Student: The target is a plasmid stabilization protein from unclassified Ignavibacteria.

Target sequence: MKITILQPAQLEIIEAFEYYEYSTKGLGFQFLNEIDHSINLIKNFSDLWTKLNPKSKIRKCVVKKFPYCIYYSSGTHILTIIAVAHFHREPMYWKERIS

Starting nanobody sequence: QVQLVETGGGLVQPGGSLRLSCTASGFNLILYDTRWVRQAPGKGLEWLSGIEAFGGTATYADSVKGRFTISRDNAKNTLYLQMNSLQPDDTAVYFCAARLFKFFRADDDDDDNEYWGQGTQVTVSS

This is the structural model for those sequences.
Amino acid sequence: MKITILQPAQLEIIEAFEYYEYSTKGLGFQFLNEIDHSINLIKNFSDLWTKLNPKSKIRKCVVKKFPYCIYYSSGTHILTIIAVAHFHREPMYWKERIS
Amino acid sequence: QVQLVETGGGLVQPGGSLRLSCTASGFNLILYDTRWVRQAPGKGLEWLSGIEAFGGTATYADSVKGRFTISRDNAKNTLYLQMNSLQPDDTAVYFCAARLFKFFRADDDDDDNEYWGQGTQVTVSS
């Protein structure tokens, strides 16, 4: 299964890493480890996570230890990471990324 | 228009210094394990130095340790190699390469996420 992380989602991971690493040496890498763990779970168990609503193909995975969610969609051969969102971001702010 | 472009090569006398630059376009180097590799005339590729994605520890081949320094400026999206105490056997084409960090790759064996520059010639001669 191919994993594609949209550019805005990549930037969100980078920004969060920089925030945590600046705050405490090593914390940014702990964040990356939890993101990596979450992506591997999504890769292997993509249907385990809750859809945003019954009609949406977009699912949400809560990242362990950090106040972030991963929004993704799963296709036949592709897993698309749409957003890596802090809990305080506006709902659906990433909507334009999938139009 | 994804590319890596090396600059800074040239002719230098033994004992001299050069600084190579590798600028990425179309992608963010911080997401990549980046490295410098060289190919001397009639030789195979030799790995010289690398920095892991997200500013991890720099590593060096024994042949250049203490003389070469790798660095990355994420704001300028540029990888550098500072080369000091150059000797004639450092004469080679120098390449930068970038491989997407493991959890951003579509597949563990997928080489589609590796980019190489065109190389820049370094000649050390009196």
């Amino acid at each position: 299964m191919k994993i594609t992380i949209l550019q805005p989602a990549q930037l969100e991971i980078i920004e969060a890493f920089e925030y945590y690493e600046y705050s405490t040496k090593g914390l940014g890498f702990q964040f990356l480890n939890e993101i990596d763990h979450s992506i591997n779970l999504i890769k292997n168990f993509s249907d385990l996570w809750t859809k945003l609503n019954p009609k949406s193909k977009i699912r949400k995975c809560v990242v362990k230890k950090f106040p972030y969610c991963i929004y993704y969609s799963s296709g036949t051969h592709i897993l698309t990471i749409i957003a890596v969102a802090h809990f305080h971001r506006e709902p659906m702010y990433w909507k334009e990324r999938i139009s | 228009q994804v590319q890596l472009v090396e600059t800074g090569g040239g002719l230098v006398q033994p004992g001299g210094s050069l600084r190579l630059s590798c600028t990425a376009s179309g992608f963010n180097l911080i997401l990549y394990d980046t490295r410098w590799v060289r190919q001397a005339p009639g030789k195979g590729l030799e790995w010289l130095s690398g920095i892991e994605a997200f500013g991890g520890t720099a590593t060096y081949a024994d042949s250049v340790k203490g003389r070469f320094t790798i660095s990355r400026d994420n704001a300028k999206n540029t990888l550098y190699l500072q080369m000091n105490s150059l000797q004639p056997d450092d004469t080679a084409v120098y390449f930068c390469a970038a491989r997407l960090f493991k959890f951003f790759r579509a597949d563990d064996d997928d080489d589609d996420n590796e980019y190489w520059g065109q190389g820049t010639q370094v000649t050390v001669s009196s």

Tutor: All the structures and outcomes we discuss are computed predictions rather than measurements, so real binding may differ.

Student: Is predicted binding gained or reduced with F54W in the nanobody, numbering each chain sequentially?

Tutor: Gained. The starting design has no reliable placement on the target, whereas this candidate settles with W54, in CDR2, against the target's I14, F17, F29 and L32. The larger ring plausibly helps by covering these hydrophobic helix residues. F54W becomes the baseline.

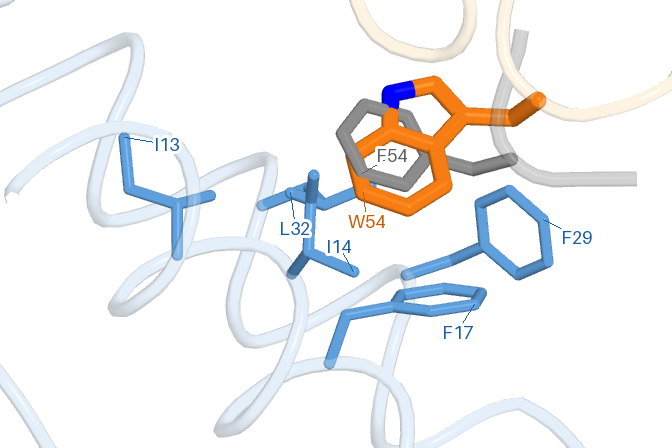
F54W, with the old side chain in gray, the new one in orange, and target residues I13, I14, F17, F29 and L32 in blue. In every panel, a dashed line is a polar contact in that particular model; a bond that most other predictions lack is treated as absent in the text.

Student: Would you label A106E a gain, a loss or neutral for predicted binding?

Tutor: Neutral. A106, in CDR3, rests against the target's K43, while glutamate finds no lasting partner. An acid near a lysine could form a salt bridge, but none appears, and the small alanine contact seems dispensable. The baseline keeps A106.

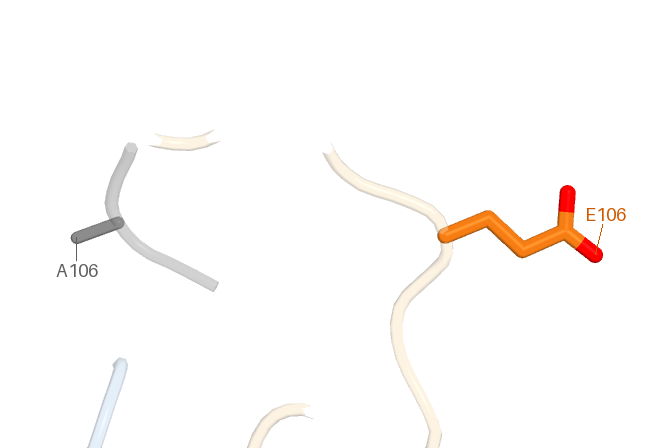
A106E, with the old binder laid onto the new pose and no target residue near enough to draw.

Student: So if I introduce F103G, does binding go down?

Tutor: No, it is predicted to hold steady. F103, in CDR3, lies against the target's D36 and makes a backbone hydrogen bond to it. Glycine only grazes target D36 and N40, which suggests the ring adds little here. The baseline keeps F103.

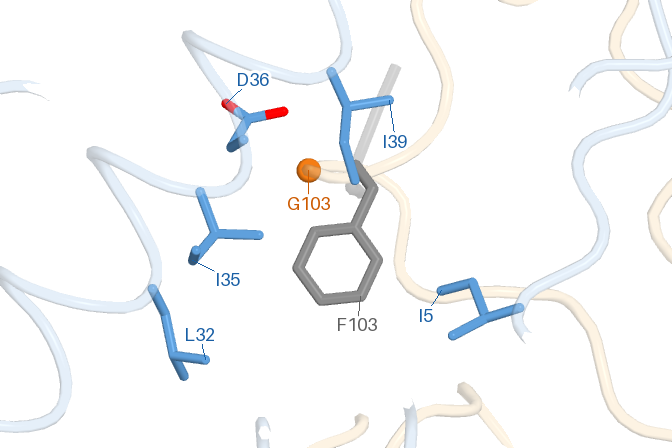
F103G with target residues I5, L32, I35, D36 and I39.

Student: Is binding gained or reduced with R105N?

Tutor: Neither; the prediction is about the same. R105, in CDR3, only brushes the target's N40, and the shorter, uncharged asparagine makes no consistent contact. There seems to be little to lose, and the substitution is not kept.

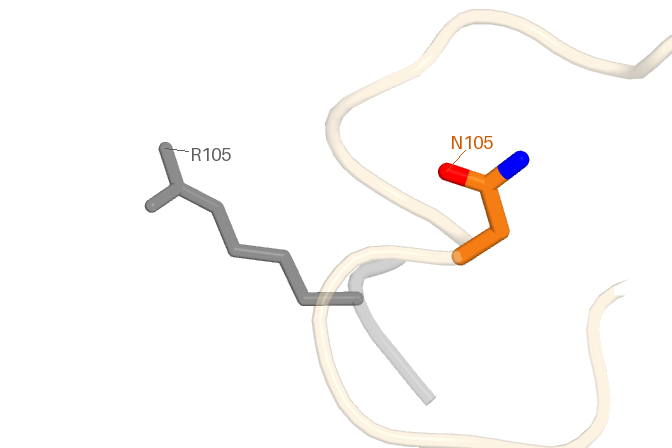
R105N, with no target residue close enough to show.

Student: How would you label F103Y: gain, loss or neutral?

Tutor: A predicted loss. Where F103 touches and hydrogen-bonds to the target's D36, the tyrosine candidate has no dependable pose at all. Since glycine is tolerated, the added hydroxyl may be harder to accommodate than a missing ring, though there is no trustworthy structure to confirm that. F103 stays.

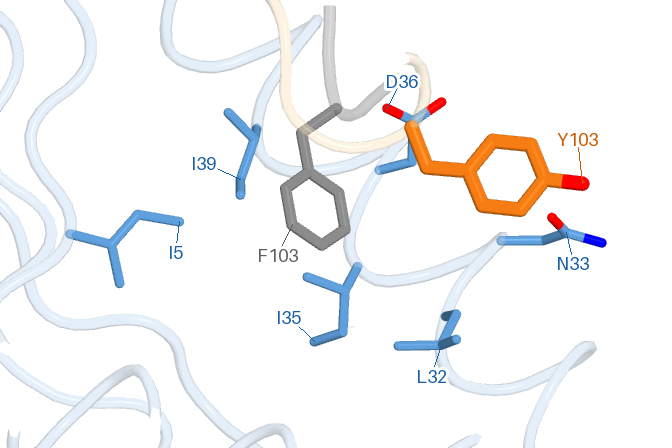
F103Y laid onto the earlier design's pose, with target residues I5, L32, N33, I35, D36 and I39.

Student: If I introduce D112G, does binding go down?

Tutor: Yes, it is expected to drop. D112, in CDR3, sits against the target's K2, and with glycine the nanobody can no longer be placed confidently. The acid may suit the positive charge at this end of the target, or glycine may loosen the loop too much. The baseline keeps D112.

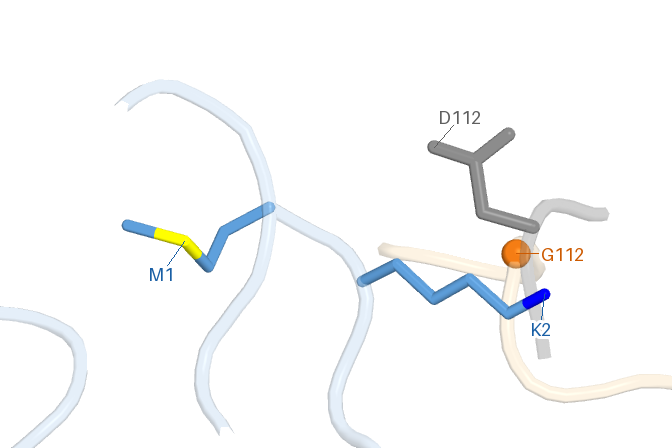
D112G with target residues M1 and K2.

Student: Is binding gained or reduced with L100M?

Tutor: Neither; modelled binding is essentially unchanged. At this CDR3 position, leucine and methionine both lean on I3 in the target's strand. They are hydrophobic and similar in size, so they probably do the same job. L100 stays.

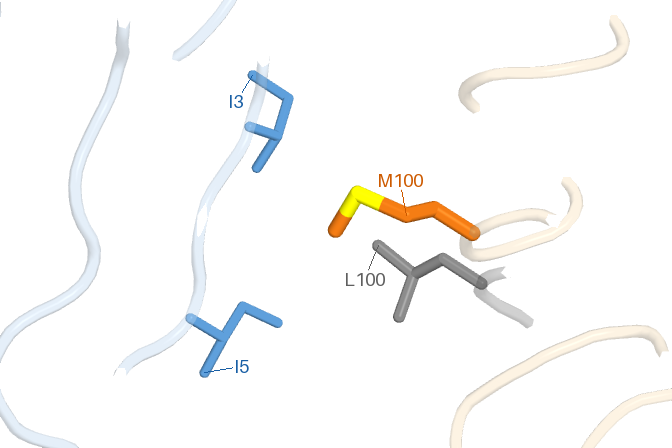
L100M with target residues I3 and I5.

Student: Label N28F for me: gain, loss or neutral?

Tutor: A predicted gain. N28, in CDR1, touches the target's I14 and hydrogen-bonds to its Q10 through both side chain and backbone. Phenylalanine gives up the side-chain bond, keeps the backbone one, and lies along target Q7, Q10, L11 and I14. Covering that helix face with a ring appears to be worth more than the lost polar bond.

Elsewhere, the nanobody's L100 reaches target I5, while its F104 loses a backbone hydrogen bond to target D36. The baseline is now N28F+F54W.

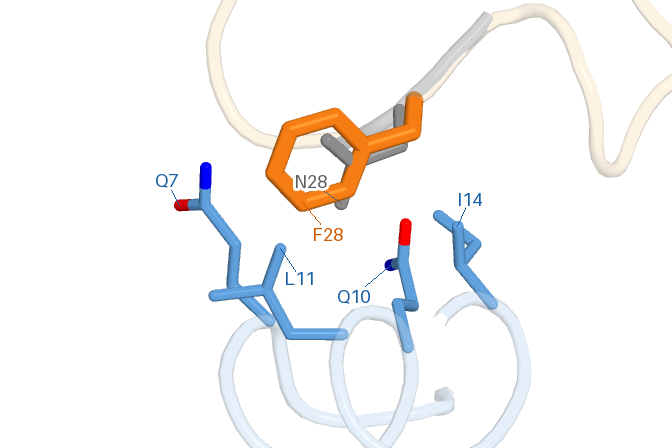
N28F with target residues Q7, Q10, L11 and I14.

Student: So if I introduce W54F, restoring the original residue, does binding go down?

Tutor: No, it goes up in the prediction. W54 contacts the target's I13, I14, F17, F29 and L32, and phenylalanine retains F17, F29 and L32. Meanwhile the nanobody's F104 picks up target I35 and I39, and its L100 leaves target I5.

Tryptophan is favored alongside N28 and phenylalanine alongside F28, so the preferred ring depends on context. Perhaps, once F28 anchors CDR1, the smaller ring lets the loops settle better. The new baseline differs from the start only by N28F.

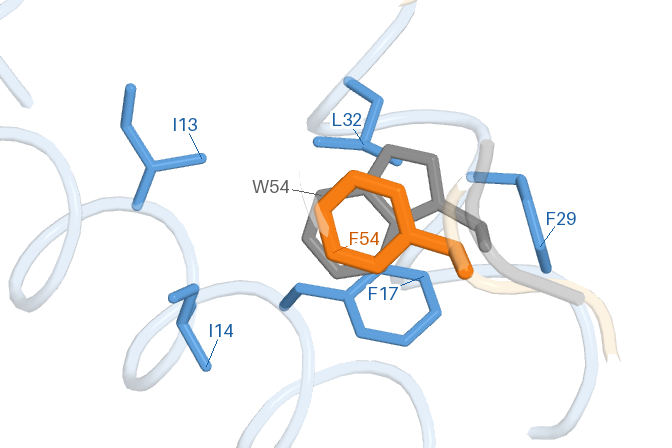
W54F with target residues I13, I14, F17, F29 and L32.

Student: Is binding gained or reduced with F103P?

Tutor: Sharply reduced, by the prediction. F103 now rests on the target's N33 and D36, and proline keeps only D36. The nanobody's L100 also loses target I3, and its N113 loses a hydrogen bond to the backbone of target M1. Proline restricts the backbone and lacks an amide hydrogen, so it may distort CDR3 in a way glycine does not. F103 stays.

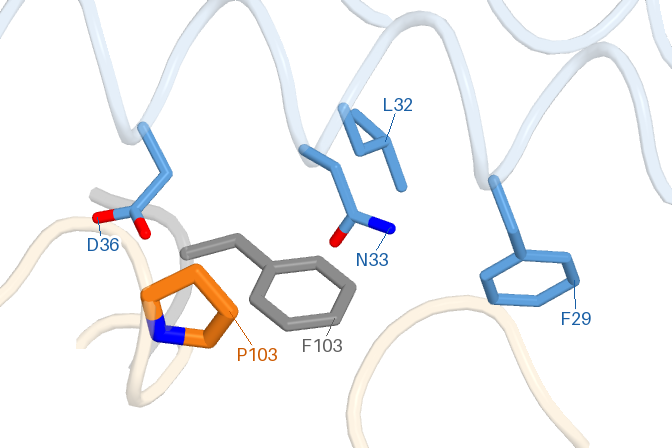
F103P with target residues F29, L32, N33 and D36.

Student: Does N113M count as a gain, a loss or neutral?

Tutor: A loss in computed binding. N113, in CDR3, hydrogen-bonds to the backbone of the target's M1 and I3. Methionine has no side-chain amide and holds no stable contact. The nanobody's D112 also loses its bond to target M1, its L100 slides from target I3 to I5, and its F104 leaves target I35. Asparagine probably helps fasten the loop to the target's strand, and the baseline keeps it.

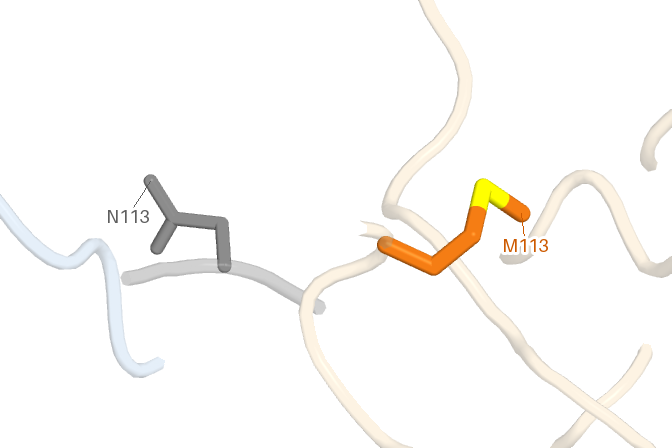
N113M, with the old binder laid onto the new pose and no target residue within drawing range.

Student: If I introduce I30V, does binding go down?

Tutor: No, it is expected to stay level. I30, in CDR1, touches the target's I14, and so does valine. Both are branched and hydrophobic, and isoleucine's extra carbon seems unnecessary. The baseline is unchanged.

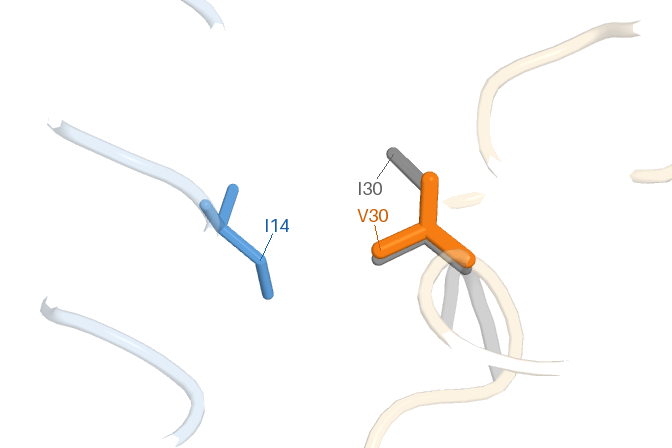
I30V with target residue I14.

Student: Is binding gained or reduced with G26E?

Tutor: Neither; predicted binding hardly moves. Glycine and glutamate at this CDR1 position both just skim the target's Q7 and Q10. The position appears to lie at the rim, with room for a charged side chain but no benefit from it. G26 stays.

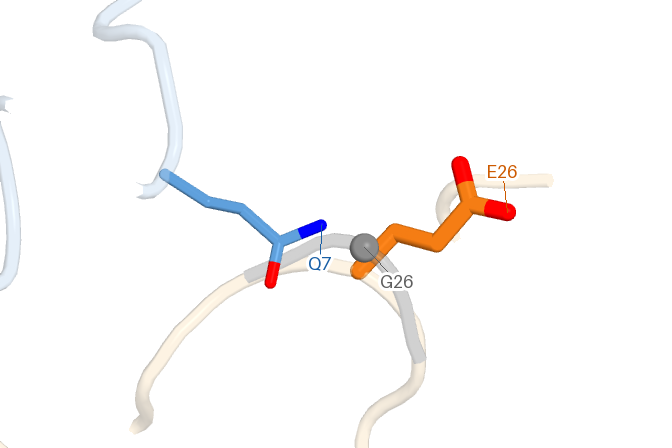
G26E with target residue Q7.

Student: What label does L31T get: gain, loss or neutral?

Tutor: A large predicted loss. L31, in CDR1, nestles against the target's Q10, I13 and I14, whereas threonine reaches only I14. The nanobody shifts, losing the backbone bond from its F28 to target Q10, the contact of its L100 with target I3, and that of its F103 with target N33. A shorter, more polar side chain probably cannot fill the space that sets the nanobody's position. The baseline keeps L31.

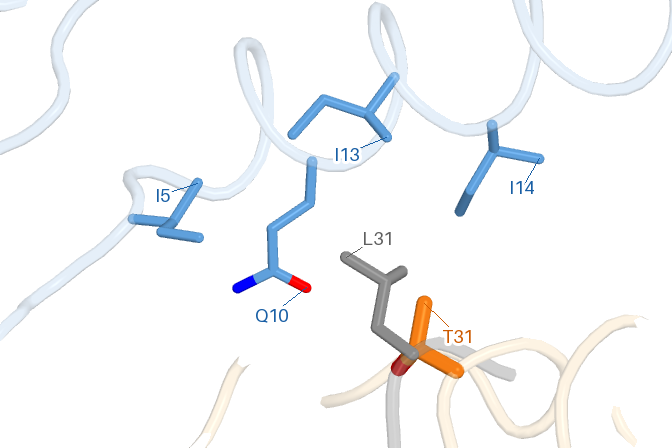
L31T with target residues I5, Q10, I13 and I14.

Student: So if I introduce A58G, does binding go down?

Tutor: No, modelled binding goes up. Neither alanine nor glycine at this CDR2 position stays in touch with the target. The nanobody's L100 gains target I5, while its F104 loses target I35 and I39. These contacts do not explain the improvement, although an indirect effect on CDR2's shape is possible. The baseline becomes N28F+A58G.

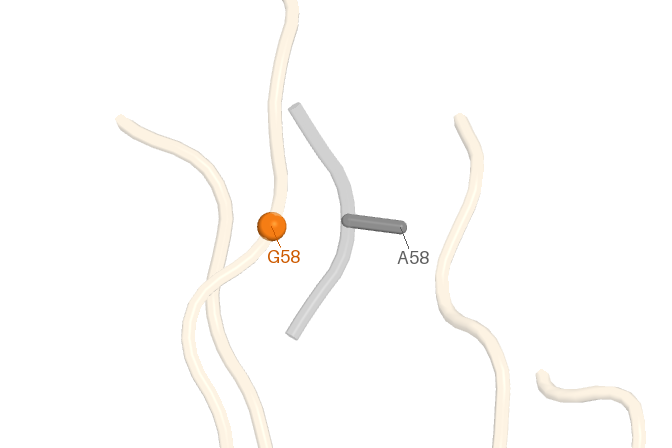
A58G, with no target residue near enough to appear.

Student: Is binding gained or reduced with I30R?

Tutor: Greatly reduced, in the prediction. Arginine keeps isoleucine's contact with the target's I14 and adds a salt bridge to its E18. However, the nanobody's F28 loses target L11, its L31 loses target I13, and its N113 loses the bond to target M1. Given that valine is tolerated, the long, charged side chain may disturb neighboring packing by more than the salt bridge repays. I30 stays.

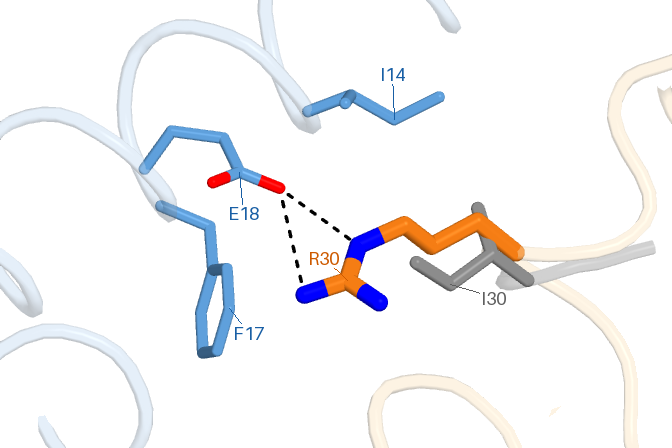
I30R with target residues I14, F17 and E18.

Student: On the baseline carrying A58G, is F103P a gain, a loss or neutral?

Tutor: Again a large predicted loss. F103 here only grazes the target's N33 and D36. Proline sits against target D36, and the pose moves. The nanobody's F104 gains target I35 and I39, and its R105 gains a backbone hydrogen bond to target K43, but its L31, F54 and L100 lose target I13, I14 and I3, respectively. Losses across all three loops suggest that proline changes how the whole nanobody sits. The substitution is not kept.

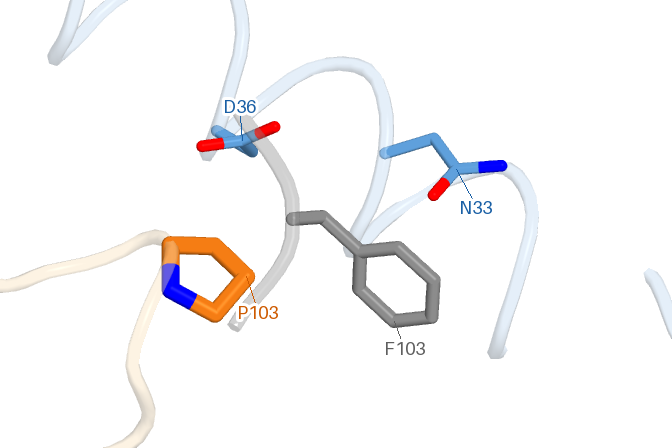
F103P with target residues N33 and D36.

Student: Which design comes out best overall?

Tutor: N28F+A58G, with the original phenylalanine at position 54. Its predicted binding is far better than the start's, and its interface is modelled with moderate confidence.

Final sequence: QVQLVETGGGLVQPGGSLRLSCTASGFFLILYDTRWVRQAPGKGLEWLSGIEAFGGTGTYADSVKGRFTISRDNAKNTLYLQMNSLQPDDTAVYFCAARLFKFFRADDDDDDNEYWGQGTQVTVSS

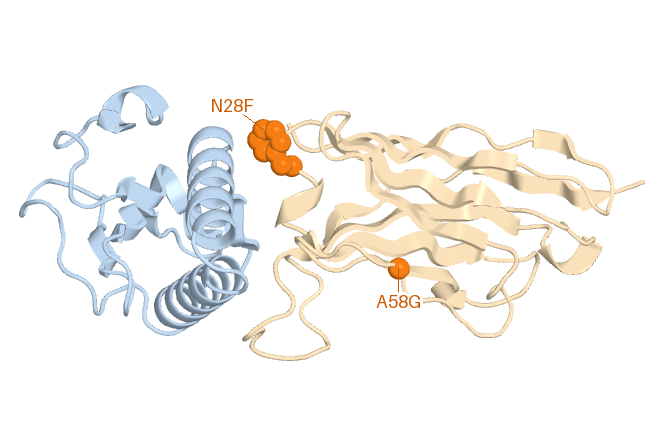
The whole final complex, with the target in pale blue, the nanobody in pale orange, and side chains that differ from the start as orange spheres.

Student: What does this target want from a binder?

Tutor: The predictions favor hydrophobic cover for its helices. In CDR1, that means an aromatic F28 along target Q7, Q10, L11 and I14, isoleucine or valine at nanobody position 30, and L31 against target Q10, I13 and I14. In CDR2, they favor a ring at 54 against target I14, F17, F29 and L32, preferably phenylalanine once F28 is present, and glycine at 58 for reasons that remain unclear.

In CDR3, leucine or methionine at 100 suits target I3, while the polar D112 and N113 bond to the backbone at the target's N-terminus. The nanobody's F101 and F104 sit around target D36, its D110 pairs with target K43, and its Y115 bonds to target K2, though no candidate tests those positions.

The predictions argue against proline or tyrosine at nanobody position 103, arginine at 30, threonine at 31, glycine at 112 and methionine at 113. The substitutions at its lightly engaged positions 26, 105 and 106 make little difference. Overall, they favor extending the hydrophobic packing while preserving loop shape and hydrogen bonds to the target's backbone.